Changing an antibody Fv against antibiotic biosynthesis monooxygenase

The target is antibiotic biosynthesis monooxygenase from Actinomycetes.

Target sequence: MSVRIVLEMRVLDSCEPADFLREWDNVSKAVATFSGNLGQALGRSLLDDRIFFVTSDWIDEPSFRAFETSERQDELTAGLRSLRASARMNVQQILIEHKGDRP

Starting Fv, numbered sequentially along each chain: VH: QVQLVESGGGLIQPGGSLRLSCAASGFTLSKVDLSWVRQAPGKGLEWVSVIYAGGRTYYADSVKGRFTISRDNSKNTLYLQMNSLRAEDTAVYYCARLHGYFGYFRYWGQGTLVTVSS VL: QSALTQPPSASGSPGQSVTISCTGTSSDVGDDIYFSWYQQHPGKAPKLMIYEDSQRFSGVPDRFSGSKSGNTASLTVSGLQAEDEADYYCSSYAFSLRRWVFGGGTKLTVL

Predicted structure:
């Protein structure tokens, strides 16, 4: 069953939001090339401009864990570690998913 | 294969200075986050300093103002400049590479011993 | 003073299970803390065993397991073997302090 990672991050007050967006965009494109990756999205909280949510979908948990323990993950995430004031991660198994009928 | 090799340890008197080196191979040092961690003889592990890939640095309170972490990308080498050394700085010093989003120490060098005594 | 408290020692006989605890204070570690565990044999560098509270790192035997409840992490070693005799350290990154903290270490003796 597919898994979804939700990463909530607060960026440092010294970090320009635009700099964070550029860093994440580069990371996301590289992550999308990993086996089993189904896609990422970055959202900004509409309640607090310093809070961002990453969602990353994977075909299964072993595929996500292979990425997470990979050598390249260190390089891809290094820039993001220095920009965060706090972070929380949730790893979910997707049990039910429905697409809307009308775009 | 990832390797980290520390050097530069030795015996020094209190108030002295010493620079530790950590030669990295198997990866580009400037693209990852790196840390120094020390261990006094017979004691536990103590985090000392970090340099992030983007160049930002942080220090433990016990060494702030006395130690400087830096790197030379052309030599793929991490440094720890230690000034105003004290007896309590006596330890094996490890360099370590951070892994994972939350940061844990996956790769370690063998360590280099610094002894500060009269 | 360590922000993470471990018992100084633990022991068990071959084949038994031992659990090592690691407890942080909420002011030092907060509610969103992720633990890692390291094994260190005498004269050697530490080796990463567990990350993100319960995830075994590559090559770590499945007799090592980690868990977390509140601010307390636990490392359980089942089916004890002689080579498991070592020092064990917990660690986490404290966002409020912007630094890594280690527990004081637990010496595991296999009897």
């Amino acid at each position: 069953m597919s898994v979804r990672i939700v990463l909530e991050m607060r960026v440092l007050d010294s970090c320009e939001p635009a700099d964070f967006l550029r860093e994440w965009d580069n990371v996301s494109k590289a992550v999308a090339t990993f086996s089993g990756n189904l896609g990422q999205a970055l959202g900004r909280s509409l309640l607090d401009d310093r809070i961002f949510f990453v969602t990353s979908d994977w075909i299964d948990e072993p595929s996500f864990r292979a990425f997470e323990t990979s050598e390249r993950q260190d390089e891809l995430t290094a820039g993001l570690r220095s920009l965060r004031a706090s972070a929380r991660m949730n790893v979910q198994q997707i049990l039910i998913e429905h697409k809307g009928d009308r775009p | 294969q990832v390797q980290l090799v520390e050097s530069g340890g030795g015996l020094i008197q209190p108030g002295g200075s010493l620079r530790l080196s950590c030669a990295a191979s198997g990866f580009t040092l400037s693209k990852v986050d790196l840390s120094w961690v020390r261990q006094a003889p017979g004691k536990g592990l103590e985090w000392v300093s970090v340099i992030y890939a983007g160049g930002r640095t942080y220090y433990a309170d016990s060494v702030k103002g006395r130690f400087t972490i830096s790197r030379d990308n052309s030599k793929n080498t991490l440094y720890l400049q230690m000034n105003s050394l004290r007896a309590e700085d006596t330890a094996v010093y490890y360099c370590a590479r951070l892994h994972g989003y939350f940061g844990y120490f996956r790769y370690w060098g063998q360590g280099t011993l610094v002894t500060v005594s009269s | 003073q360590s922000a993470l408290t471990q018992p100084p020692s633990a022991s068990g006989s071959p084949g038994q299970s031992v659990t090592i605890s690691c407890t942080g204070t909420s002011s030092d570690v907060g509610d969103d803390i992720y633990f890692s565990w390291y094994q260190q044999h005498p004269g050697k560098a530490p080796k990463l065993m567990i990350y993100e509270d319960s995830q075994r790192f590559s090559g770590v035997p499945d007799r090592f397991s980690g868990s977390k409840s509140g601010n307390t992490a636990s490392l359980t070693v089942s089916g004890l073997q002689a080579e498991d005799e070592a020092d064990y350290y917990c660690s986490s990154y404290a966002f409020s302090l912007r630094r890594w903290v280690f527990g004081g270490g637990t010496k595991l003796t296999v009897l």

Every structure and outcome here comes from a computer prediction, with nothing measured at the bench.

The first candidate makes the changes heavy F102K and light D32G, and predicted binding is sharply reduced. In the starting design, heavy F102 in CDR-H3 rests against target A87 and M89, while light D32 in CDR-L1 forms a salt bridge with target R88. Removing both a hydrophobic ring and a complementary charge plausibly loosens the hold on this strand, but the new pose is too uncertain to interpret. The starting design remains the current lead.

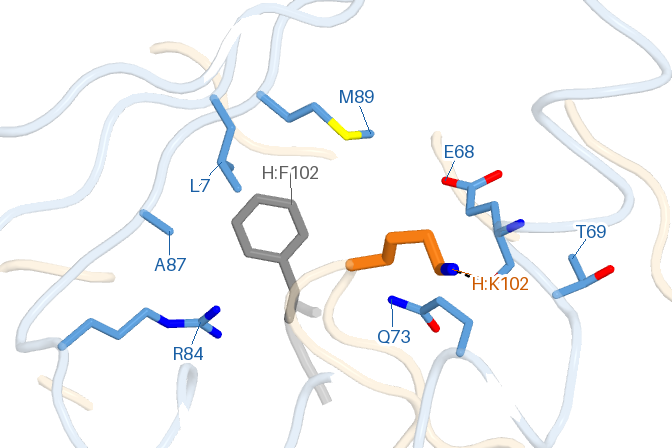
Heavy F102K near target A87 and M89, with the old side chain gray, the new one orange and target residues blue. These views use one predicted model apiece and draw its polar contacts as dashes; the text follows the consensus of the predictions, so the two can differ.

With heavy Y52K and G103R, predicted binding is reduced. Heavy Y52 in CDR-H2 lies against target R81 and S82, whereas lysine finds no lasting partner. Heavy R103 gains a hydrogen bond to the backbone of target A87 but sits close to target R84, and the pose shifts. Extra positive charge probably suits this arginine-rich area poorly.

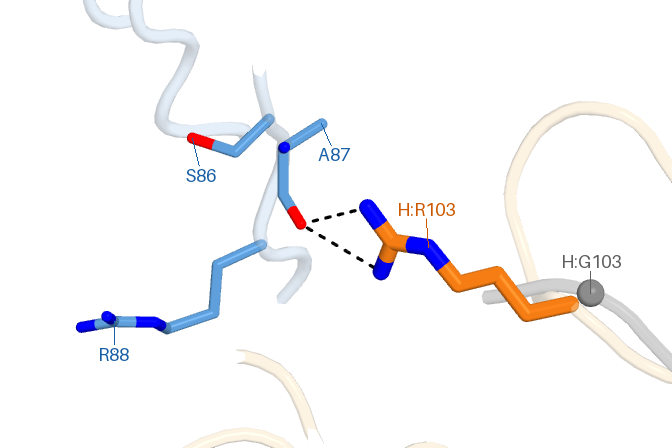
Heavy G103R beside target S86, A87 and R88, with the old binder laid onto the new pose.

Heavy Y52W and Y101N together improve predicted binding. In CDR-H3, the asparagine keeps the tyrosine's contact with target L7 and its backbone hydrogen bond to target R84, and adds packing and another hydrogen bond with that arginine. The tryptophan loses the old contacts with target R81 and S82. This points toward the asparagine, although neither change is tested alone. The candidate becomes the current lead.

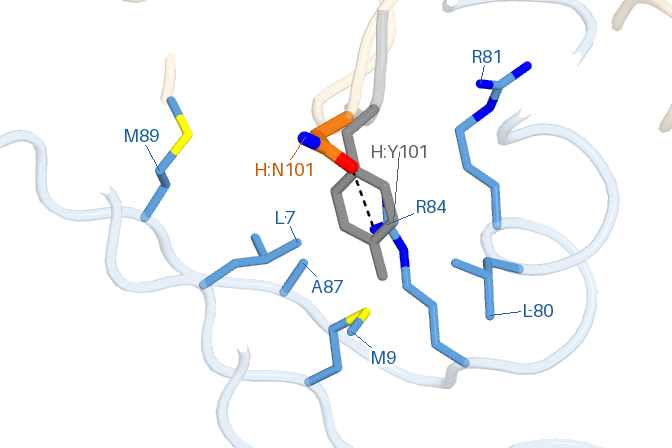
Heavy Y101N among target L7, R81 and R84.

Next come heavy G54L and H99G, and predicted binding is improved. The leucine gives CDR-H2 a new nonpolar contact with target G79 and L83. The glycine gives up the histidine's contacts with target E68, T69, Q73 and D74. Meanwhile heavy W52 settles against target R81 and CDR-H1 regains packing on target E75 and A78, though heavy N101 loses several contacts. New packing and extra room may both help, and both changes enter the current lead.

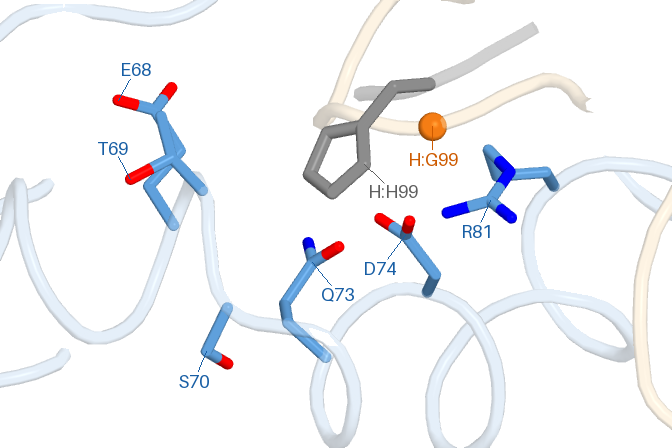
Heavy H99G near target E68, T69, Q73 and D74.

Pairing light Y34P with light F95T reduces predicted binding. Proline loses the tyrosine's packing on target R88 and its hydrogen bond to the backbone of target M89. In CDR-L3, the phenylalanine spans target R84 through A87, while threonine reaches only target S86. Large rings seem to cover this stretch better.

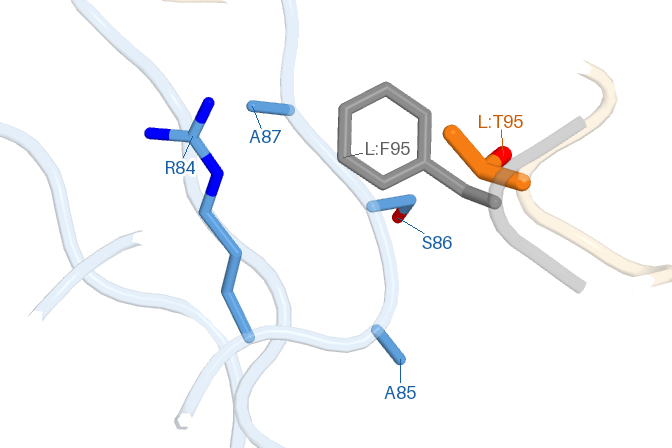
Light F95T alongside target R84 through A87.

When heavy G99D is combined with light Q55N, predicted binding is greatly reduced. The aspartate presses a negative charge against target D74, which glycine only grazes, so repulsion is a likely cost. In CDR-L2, the shorter asparagine loses the glutamine's hydrogen bond and packing with target R65.

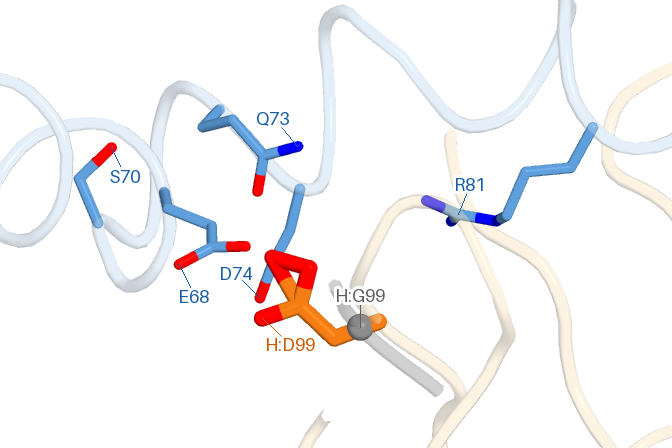
Heavy G99D near target Q73, D74 and R81.

Heavy G100L with light D32N leaves predicted binding reduced. The leucine contacts target E68 and T69, but the backbone hydrogen bond at this position moves from target R81 to D74, suggesting that a side chain rearranges the loop. Light N32 still hydrogen-bonds to target R88, without the charge needed for a salt bridge.

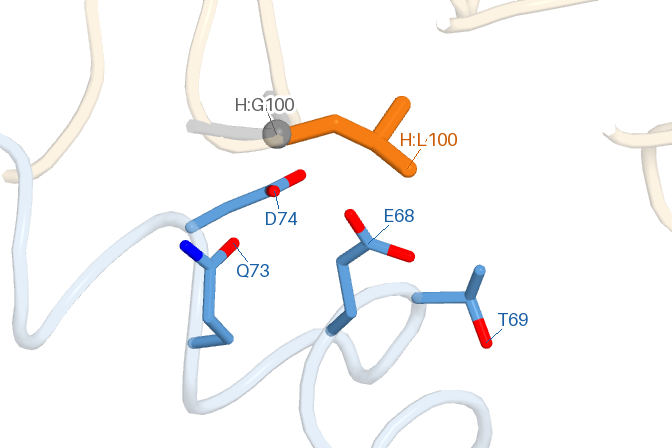
Heavy G100L among target E68, T69, Q73 and D74.

For heavy F27I and Y104P, predicted binding is strongly reduced. Both original rings only brush the target, so their own contacts explain little. Proline restricts the backbone and may distort CDR-H3, which would fit nearby heavy R106 losing its salt bridge to target E71 and its hydrogen bond to the backbone of target S70.

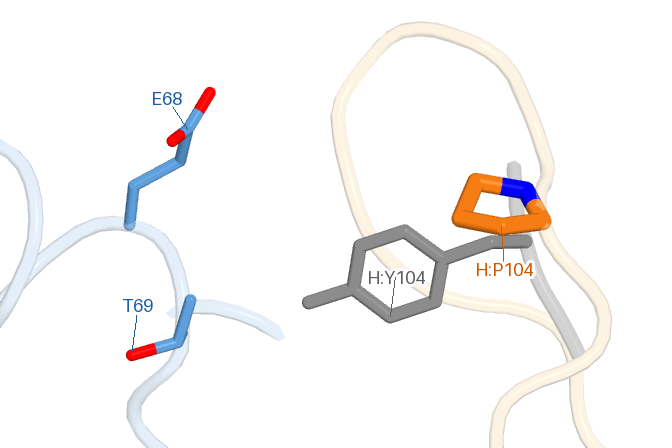
Heavy Y104P beside target E68 and T69.

A candidate carrying heavy F102A and light Y34W shows reduced predicted binding. Alanine cannot reproduce the phenylalanine's packing across target A87, R88 and M89. The tryptophan covers those same residues but lacks the tyrosine's hydrogen bond to the backbone of target M89. A bigger ring on the light chain apparently does not make up for these losses.

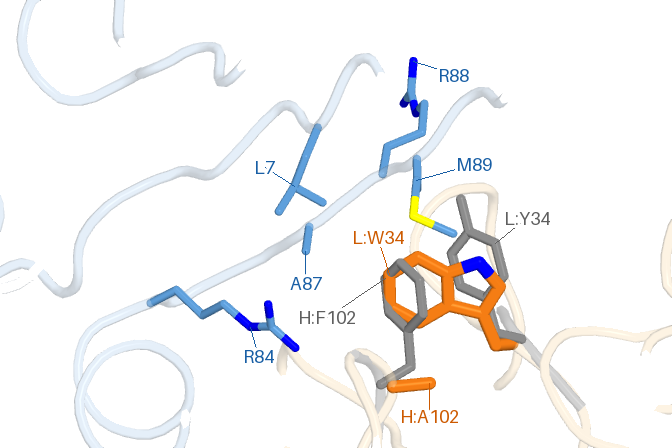
Light Y34W and heavy F102A near target A87, R88 and M89.

With heavy D33N and R56L, predicted binding is improved. In CDR-H1, the asparagine stays against target A78 and trades a salt bridge with target R81 for a hydrogen bond to that alanine's backbone. An amide can donate a hydrogen to a backbone carbonyl, which a charged aspartate cannot. Heavy L56 loses the arginine's hydrogen bond to the backbone of target S82, though shedding positive charge may help here. Their shares are unresolved, and both join the current lead.

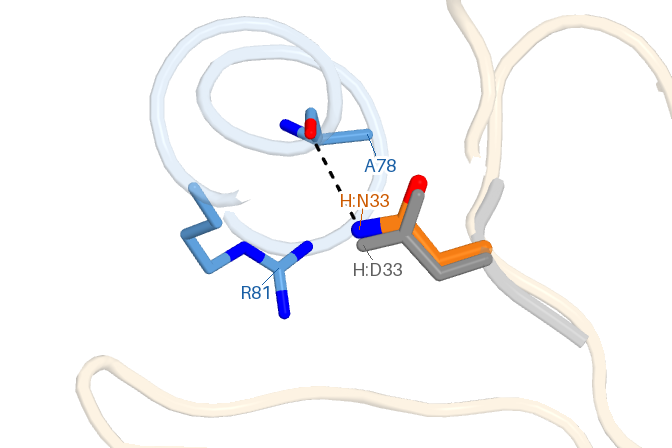
Heavy D33N beside target A78 and R81.

Light D32L and E52D reduce predicted binding. The leucine loses the salt bridge to target R88. In CDR-L2, shortening glutamate to aspartate loses the bridge to target R65 while leaving a negative charge near target E68. Reach appears to matter as well as charge.

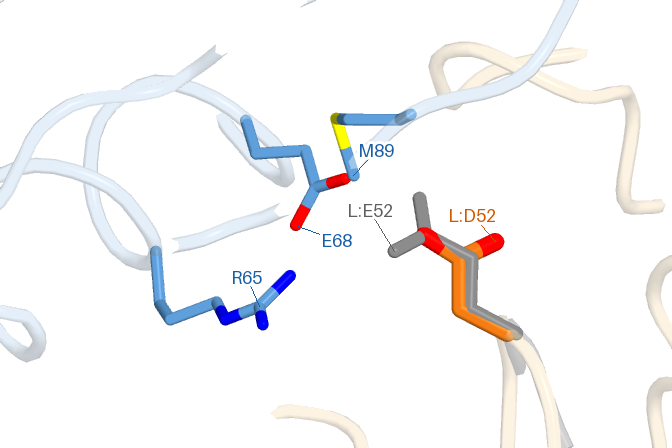
Light E52D near target R65 and E68.

After heavy R106K and light D28G, predicted binding is essentially unchanged. Lysine preserves the arginine's salt bridges to target E71 and D74 and its hydrogen bond to the backbone of target T69, losing the one to target S70. Light position 28 has no stable contact either way. Positive charge seems the main need at heavy 106, and the current lead stands.

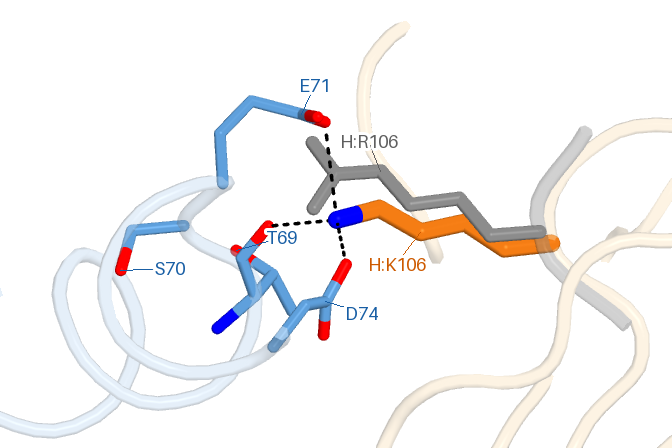
Heavy R106K among target T69, S70, E71 and D74.

Combining heavy N33D with light F57L gives reduced predicted binding. The aspartate recovers the salt bridge with target R81 but forfeits the backbone hydrogen bond to target A78. Leucine touches target T69 as phenylalanine does, yet heavy R106 loses its bridges to target E71 and D74. The result fits a preference for heavy N33, though the light change may also be responsible.

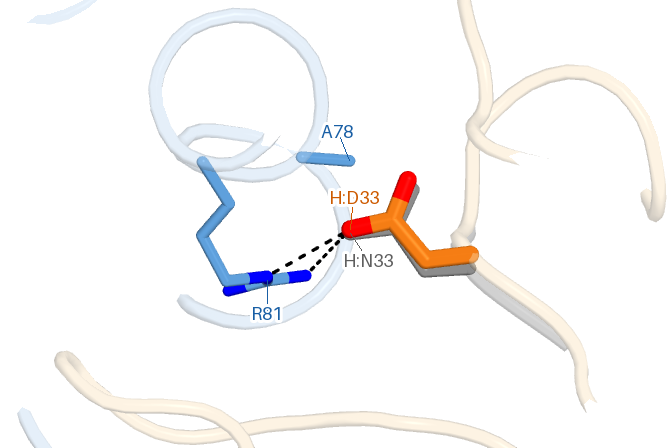
Heavy N33D beside target A78 and R81.

Heavy W52G and L98D leave predicted binding about the same. Glycine removes the ring's packing on target R81 and S82, while the aspartate forms a salt bridge with that arginine, which leucine scarcely reaches. Loss and gain may cancel, and neither change is kept.

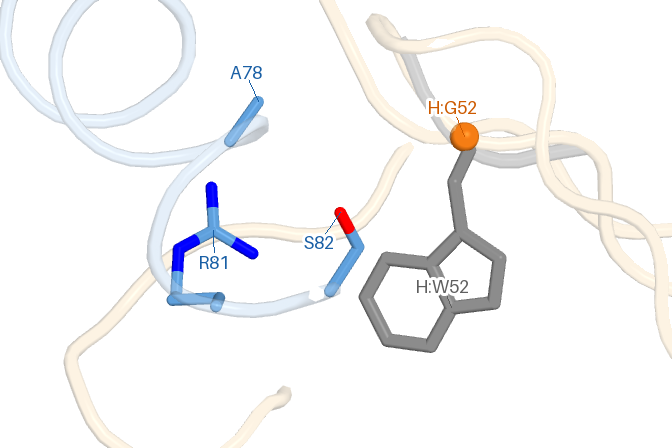
Heavy W52G near target A78, R81 and S82.

With heavy Y104H and R106Y, predicted binding is severely reduced. The histidine loses only a glancing touch on target E68 and T69. Neutral heavy Y106, however, loses the salt bridges to target E71 and D74, and heavy R97 and Y107 also lose interactions with target E71. Given that lysine is tolerated, the missing charge is a likely cause.

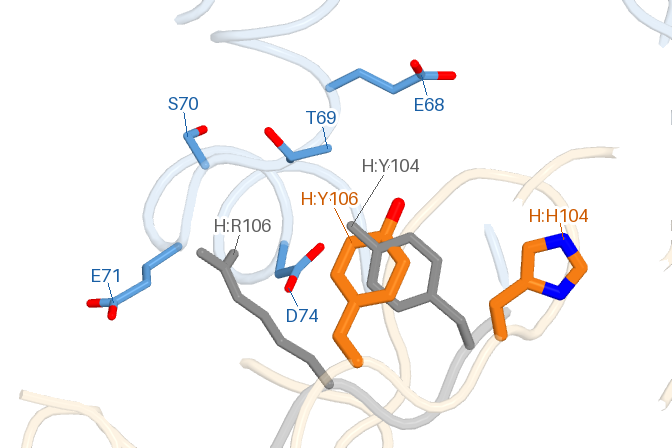
Heavy R106Y and Y104H near target E68, T69, E71 and D74.

Light D32S and Y34T yield reduced predicted binding. Neither small polar side chain keeps a stable contact, so the salt bridge to target R88 and the hydrogen bond to the backbone of target M89 disappear. A new bond from light R98 to the backbone of target R84 apparently cannot compensate.

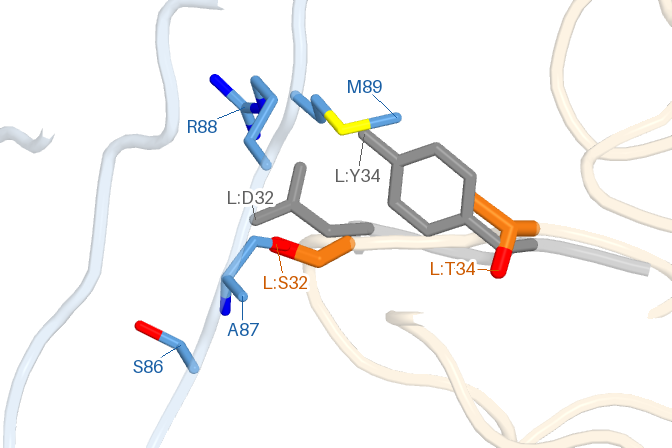
Light Y34T and D32S alongside target S86 through M89.

The best design overall carries heavy D33N, Y52W, G54L, R56L, H99G and Y101N, with the light chain untouched. Its predicted binding is greatly improved over the start, and its interface is modelled with confidence.

Final sequence: VH: QVQLVESGGGLIQPGGSLRLSCAASGFTLSKVNLSWVRQAPGKGLEWVSVIWALGLTYYADSVKGRFTISRDNSKNTLYLQMNSLRAEDTAVYYCARLGGNFGYFRYWGQGTLVTVSS VL: QSALTQPPSASGSPGQSVTISCTGTSSDVGDDIYFSWYQQHPGKAPKLMIYEDSQRFSGVPDRFSGSKSGNTASLTVSGLQAEDEADYYCSSYAFSLRRWVFGGGTKLTVL

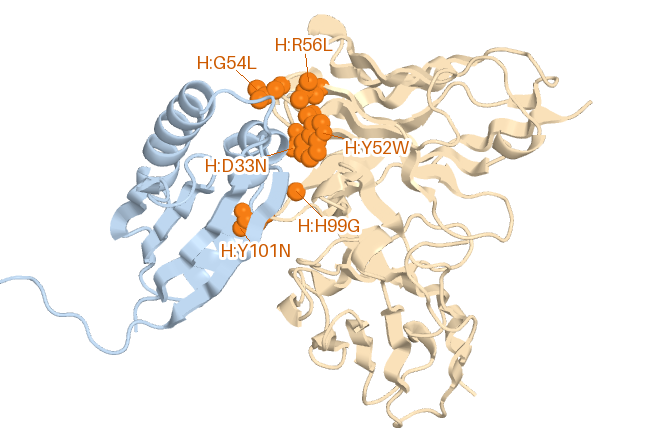
The final complex, with the target pale blue, the binder pale orange and side chains that differ from the start as orange spheres.

Against this target, the predictions favor matched charges: positive side chains at heavy 97 and 106 for target E71 and D74, light D32 for target R88, and the long side chains of light E52 and Q55 for target R65. They favor aromatic rings at heavy 102, light 34 and light 95 to cover target R84 through M89. Along the helix from target A78 to L83, they favor an amide at heavy 33 and hydrophobic packing from heavy 54, while heavy 52 looks more negotiable. In CDR-H3 they prefer glycines at heavy 99 and 100, followed by asparagine.

Because the changes come in pairs, each preference is an inference. With that caution, the predictions argue against an acid facing target D74, added positive charge near target R84, proline at heavy 104, and trimming the rings that cover the target's strand.